# Tuning a nanobody against a tyrocidine synthase carrier domain

The surface this nanobody covers is a pair of helices and their neighboring loops, where small and hydrophobic side chains lie among charged ones. It belongs to a carrier domain of tyrocidine synthase 3 from Brevibacillus parabrevis.

Target: APRNEWEAKLAAIWESVLGVEPIGVHDHFFELGGHSLKAMHVISLLQRSFQVDVPLKVLFESPTIAGLAPLVAAAR

Starting nanobody: DVQLVESGGGLVQAGGSLGLSCAASGTISEVLLAGWYRQAPGKQREMVATSRRRYSPLYADSAKGRFTISRDNAKNTVYLQMNSLKPEDTAVYYCNYVILTSGGTVNEYWGQGTQVTVSS

Backbone model:
Amino acid sequence: APRNEWEAKLAAIWESVLGVEPIGVHDHFFELGGHSLKAMHVISLLQRSFQVDVPLKVLFESPTIAGLAPLVAAAR
Amino acid sequence: DVQLVESGGGLVQAGGSLGLSCAASGTISEVLLAGWYRQAPGKQREMVATSRRRYSPLYADSAKGRFTISRDNAKNTVYLQMNSLKPEDTAVYYCNYVILTSGGTVNEYWGQGTQVTVSS
Repeated sequence: APRNEWEAKLAAIWESVLGVEPIGVHDHFFELGGHSLKAMHVISLLQRSFQVDVPLKVLFESPTIAGLAPLVAAAR
Repeated sequence: DVQLVESGGGLVQAGGSLGLSCAASGTISEVLLAGWYRQAPGKQREMVATSRRRYSPLYADSAKGRFTISRDNAKNTVYLQMNSLKPEDTAVYYCNYVILTSGGTVNEYWGQGTQVTVSS
């Protein structure tokens, strides 16, 4: 289960984009049905709606909520 | 689009209680998260409590045992009951929503803030 604010926000974003719930914080984006277009959608939502700029490659390199959340928090 | 209306702030003596509410209206398909943050002068905004679909609420350590978040999903309204208030709780409190809109996108919304002042 999500353990902090950014894990909770990322879970909400991923559930909406992937159409899958619940999502565990160690679940792998690309194993849940993610692909490049959905990954770009996640990055766009973070930038546009949450004011967080994170490069697309970061999602490919850290493809779990647990791995991504601290990078998103630091990018604010 | 989505509009937030916050209410319930004010001045209260230490040890007292205060309830905040925040109603969301507009193009809402589903409220994914609803919660409360606060910002004291000269400090960064911090999460106080977050209500989530299908999970227990999250609370900051400073809020556990004193504050309770709840939701009325029919009214798209989130509440924060604050008990045993301390001068350290003095801050502007902001509601925060993460919403799936009727247009099919996920957006974050912030209230304009309500002042809570706790006198000793």

Every structure and binding effect here is computed, not measured. Numbering runs sequentially along each chain, not by an antibody scheme. Substitutions are always in the nanobody, and each mutant is built on and compared with the current lead, initially the starting design.

## V98I+T101D

In CDR3, V98 rests against target F50, while T101 has no steady contact. Do extra bulk and an acid help?

Prediction: The pair is strongly deleterious. No reliable pose emerges, so contacts cannot explain why.

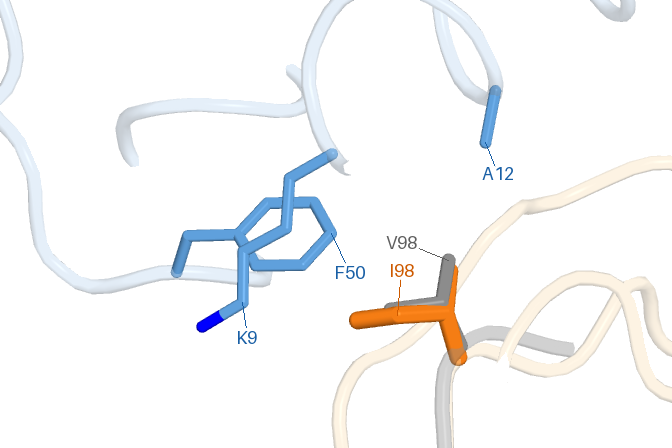
V98I near target K9, A12 and F50, with the old side chain gray, the new one orange and target residues blue. The close-ups each come from a single predicted structure, whose polar contacts are dashed; the text follows the consensus of the predictions, so the two can differ.

## L33Y

CDR1's L33 lies against target A8, K9 and A12. How does tyrosine fare there?

Prediction: This mutant is predicted to bind far worse, with no dependable pose. The ring may be too large so close to the helix.

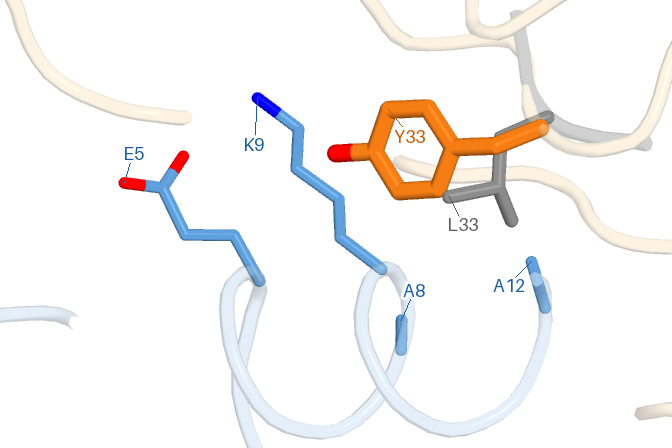
L33Y beside target E5, A8, K9 and A12.

## R52I+P57T

In CDR2, R52 hydrogen-bonds to the backbone of target P2, and P57 makes no lasting contact. What happens with isoleucine and threonine?

Prediction: The pair is beneficial and becomes the current lead. I52 nestles against target P2 and A8, while T57 stays off the interface. Nanobody R53 gains a salt bridge to target E15 and a hydrogen bond to S16. Isoleucine plausibly suits this nonpolar patch, though either substitution could be responsible.

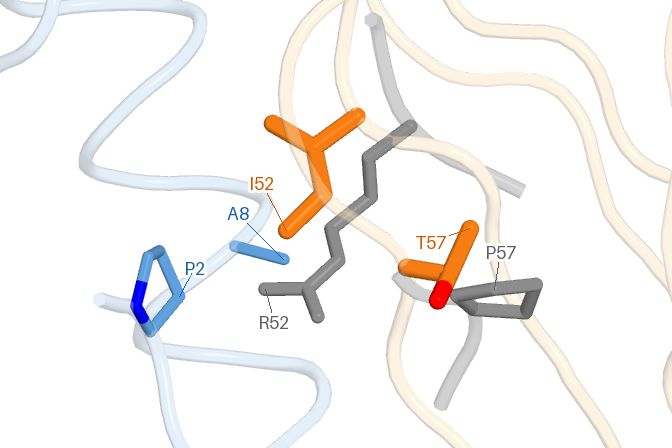
R52I+P57T with target P2 and A8.

## L32I+L58W

CDR1's L32 touches target A12, and CDR2's L58 lies along target R3 and N4. Do different hydrophobic shapes fit?

Prediction: Modelled binding is far worse. Without a trustworthy pose, the two effects cannot be separated.

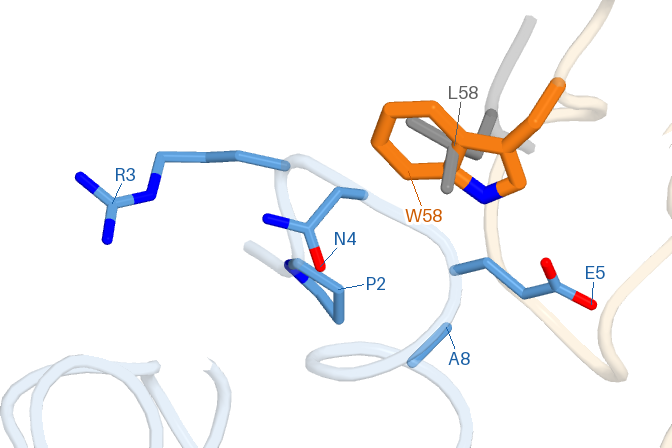
L58W near target R3 and N4.

## Y55R

In the current lead, CDR2's Y55 contacts target E15 and P22, hydrogen-bonding to E15. What does arginine do here?

Prediction: The mutant is predicted to bind better and takes over as the current lead. R55 only grazes target P22, while nanobody Y37 regains a hydrogen bond to target K9. Direct contacts explain little, but attraction to the target's nearby E15 and E21 may contribute.

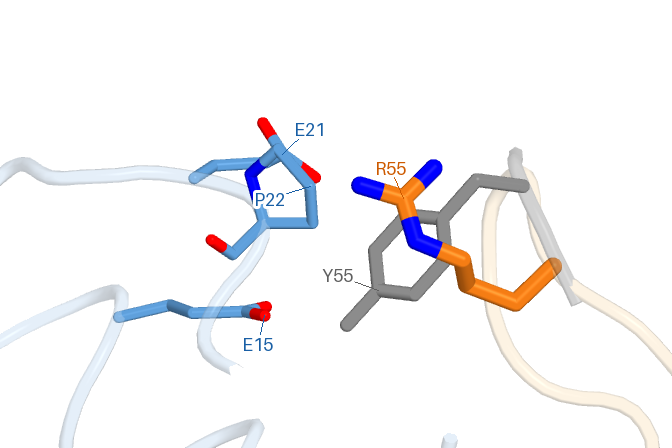
Y55R with target E15, E21 and P22.

## L58F+L100F

L58 meets target R3 and N4, while CDR3's L100 just brushes target S16. Are two phenylalanines useful?

Prediction: Together they are strongly deleterious, leaving no convincing pose. Crowding is possible at either site.

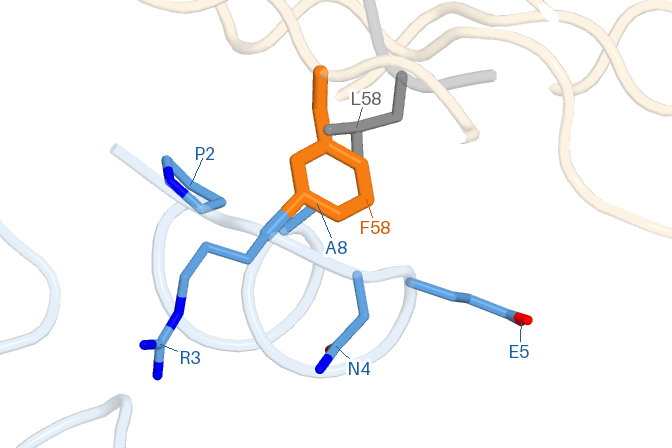
L58F near target R3 and N4.

## E108F

CDR3's E108 forms a salt bridge with target K9 and leans on F50. Is an aromatic ring a good trade for the charge?

Prediction: Much weaker binding is expected, and the pose is uncertain. Phenylalanine cannot pair with lysine's charge, which probably matters.

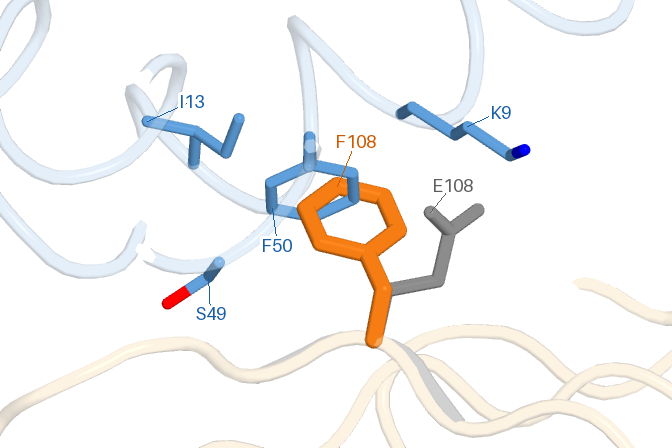
E108F laid onto the earlier pose, with target K9, I13, S49 and F50.

## L33Y on the current lead

L33 now contacts target A8 and K9. Does tyrosine behave differently with CDR2 altered?

Prediction: It is again strongly deleterious. Y33 keeps both contacts, but nanobody L32 loses target A12, and nanobody V106 trades target F50 for L45. The ring may displace the surrounding loops.

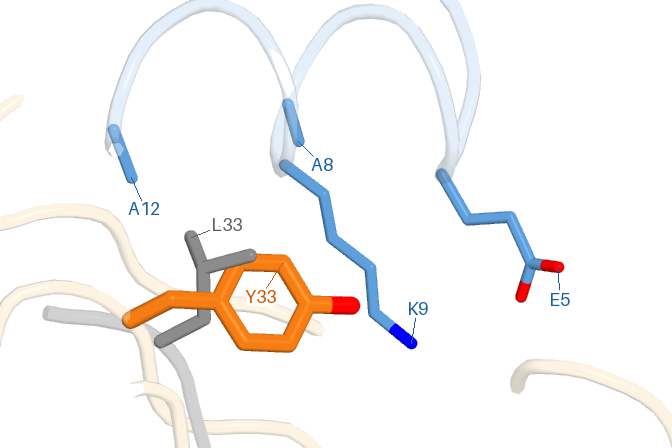
L33Y with target E5, A8, K9 and A12.

## R55I

R55 makes only glancing contact with target P22. Would a hydrophobic side chain serve?

Prediction: This mutant is predicted to bind far worse and has no settled pose. That fits the idea that positive charge helps here even without close contact.

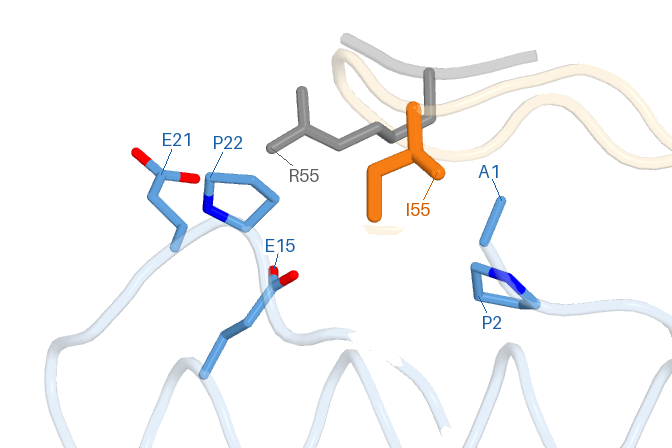
R55I near target P2, E15, E21 and P22.

## N107L

CDR3's N107 hydrogen-bonds to target S49. What follows if leucine replaces it?

Prediction: The substitution is about neutral and is not kept. L107 only skims S49, while nanobody G104 gains a backbone hydrogen bond to target S16. The original bond seems dispensable or compensated.

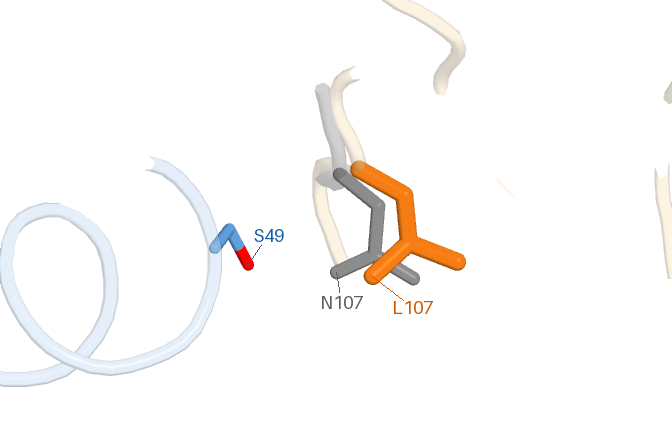
N107L beside target S49.

## R53H

CDR2's R53 forms salt bridges with target E15 and E21. Can histidine stand in?

Prediction: Computed binding is much worse. H53 holds no steady contact, probably because it is shorter and mostly uncharged.

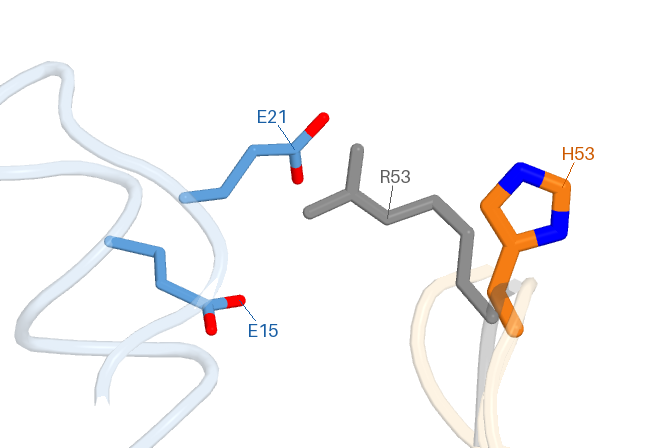
R53H with target E15 and E21.

## L33R

L33 sits against target A8 and K9. How does a long, positive side chain do?

Prediction: The mutant is predicted to bind worse. R33 reaches target A12 and forms a salt bridge with E15, but the pose shifts and nanobody Y37 loses target E5 and K9. The new bridge apparently does not repay those losses.

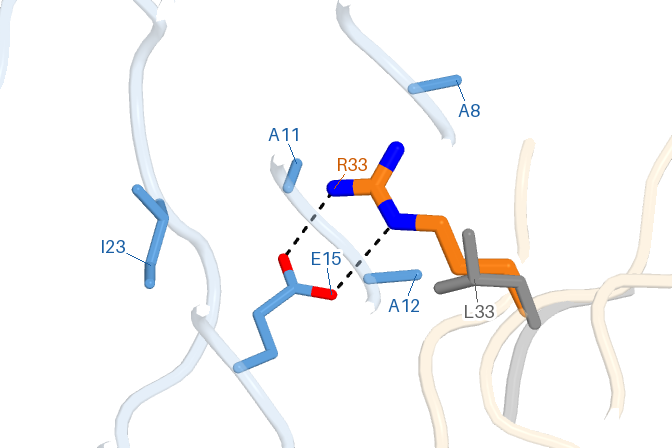
L33R near target A8, A12 and E15, with the old binder laid onto the new pose.

## I52L+N96E

I52 contacts target P2 and A8, and CDR3's N96 scarcely reaches target K9. What do an isomer swap and an acid near that lysine achieve?

Prediction: The combination is strongly deleterious. No reliable pose is available to show which change is at fault.

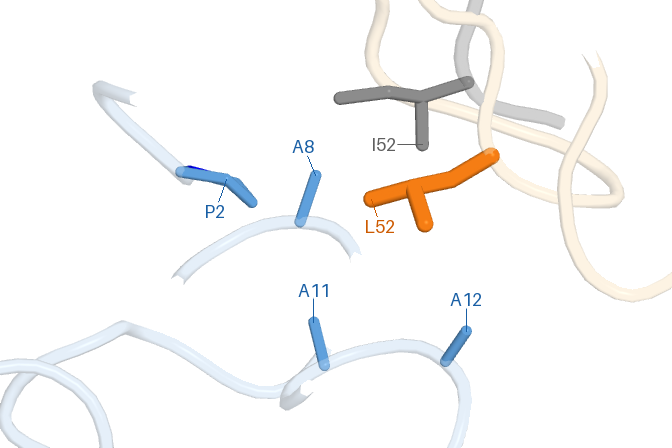
I52L with target P2, A8, A11 and A12.

## R53H+R55D

R53 pairs with target E15 and E21, while R55 grazes P22. What if both arginines go?

Prediction: Far worse binding is predicted, with no clear pose. R53H is already damaging alone, and D55 may add repulsion from the target's glutamates.

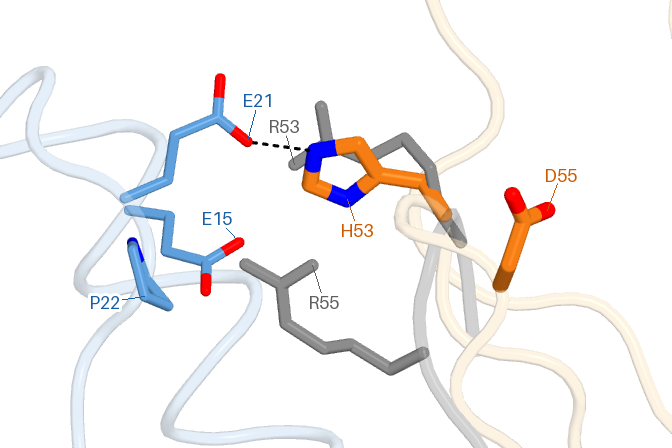
R53H+R55D near target E15, E21 and P22.

## L58W

L58 lies along target R3 and N4. How does tryptophan fare by itself?

Prediction: It is strongly deleterious. W58 retains only R3, and nanobody Y37 loses its hydrogen bonds to target E5 and K9. The bulky ring may push the framework out of position.

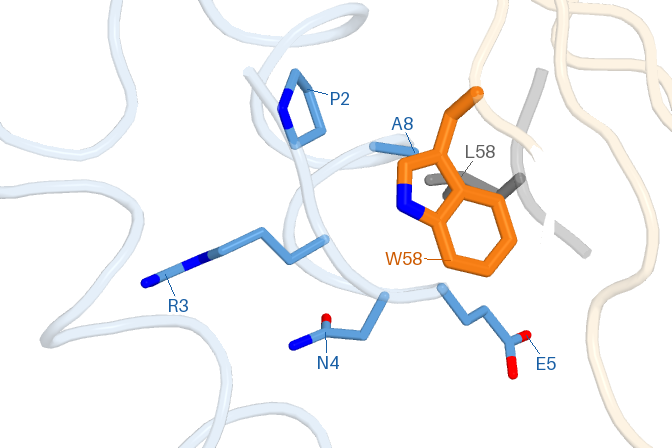
L58W with target R3, N4 and E5.

## L32Y

L32 touches only target A12. What does tyrosine make of this spot?

Prediction: This mutant is predicted to bind better and becomes the current lead. Y32 spreads across target A11, A12 and E15 and hydrogen-bonds to E15, while CDR3 adds contacts with target A12, I13 and S16. The small alanines probably leave room for a ring whose hydroxyl can reach the acid.

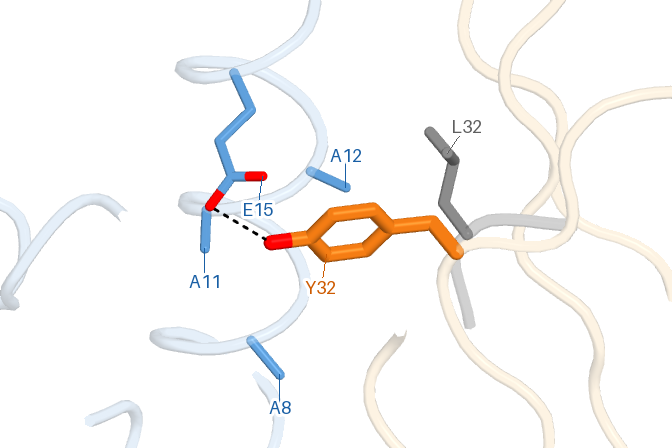
L32Y against target A8, A11, A12 and E15.

## R53D

R53 still bridges target E15 and E21. What does reversing its charge do?

Prediction: The reversal is strongly deleterious. D53 has no stable contact, and nanobody Y32 loses target A11 and E15. As with histidine, both salt bridges disappear, and repulsion likely adds to the cost.

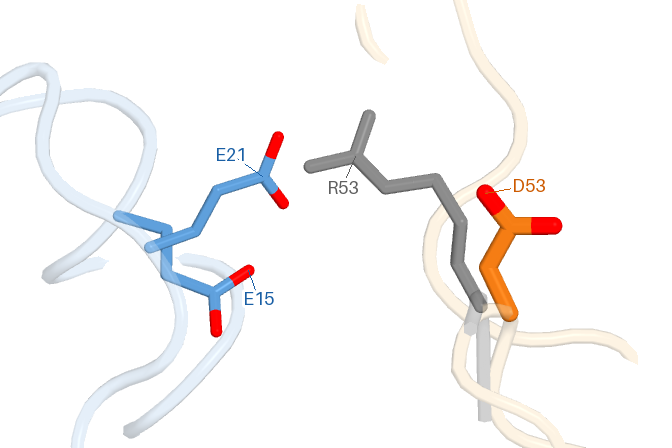
R53D with target E15 and E21.

## Y32T

Y32 covers target A11, A12 and E15, hydrogen-bonding to the last. Can a smaller hydroxyl-bearing residue do the same?

Prediction: The mutant is expected to bind far worse. T32 hardly reaches A12, and nanobody R53 loses its bridge to target E15. Tyrosine's reach and broad face both seem to matter.

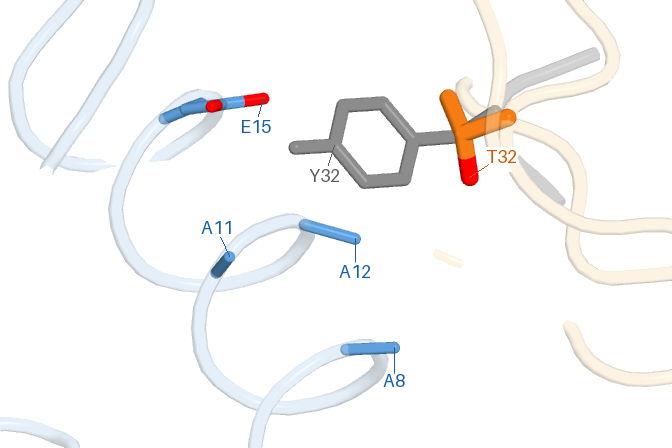
Y32T near target A8, A11, A12 and E15.

## L32Y+R52I+Y55R+P57T

The best design carries these four substitutions and is predicted to bind far better than the starting nanobody, with a confidently modelled interface.

Final nanobody: DVQLVESGGGLVQAGGSLGLSCAASGTISEVYLAGWYRQAPGKQREMVATSIRRRSTLYADSAKGRFTISRDNAKNTVYLQMNSLKPEDTAVYYCNYVILTSGGTVNEYWGQGTQVTVSS

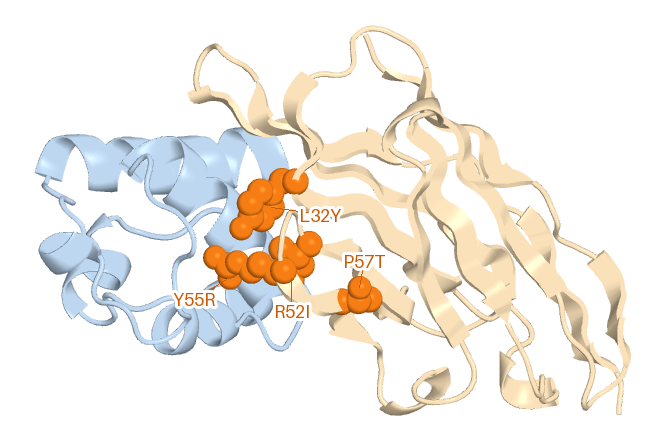
The whole complex, with the target pale blue, the nanobody pale orange and the substituted side chains as orange spheres.

## What this target wants

The predictions favor positive charge facing the target's E15 and E21. In the final model, nanobody R53 bridges both, R54 pairs with E21 and R55 with E15. Over the target's alanine-rich helix face, they favor tyrosine at nanobody position 32 and leucine at 33. Hydrophobic I52 covers target P2 and A8, though its benefit is never separated from that of T57.

Around this center, framework Y37 and M47 hold target E5, and nanobody L58 lies on target R3 and N4. CDR3 sets V98 and V106 against target F50 and offers acidic E108 to target K9.

The predictions argue against removing the charges at nanobody positions 53, 55 and 108, or enlarging the leucines at 33 and 58. They favor added bulk where it gains contacts while leaving the neighboring anchors in place.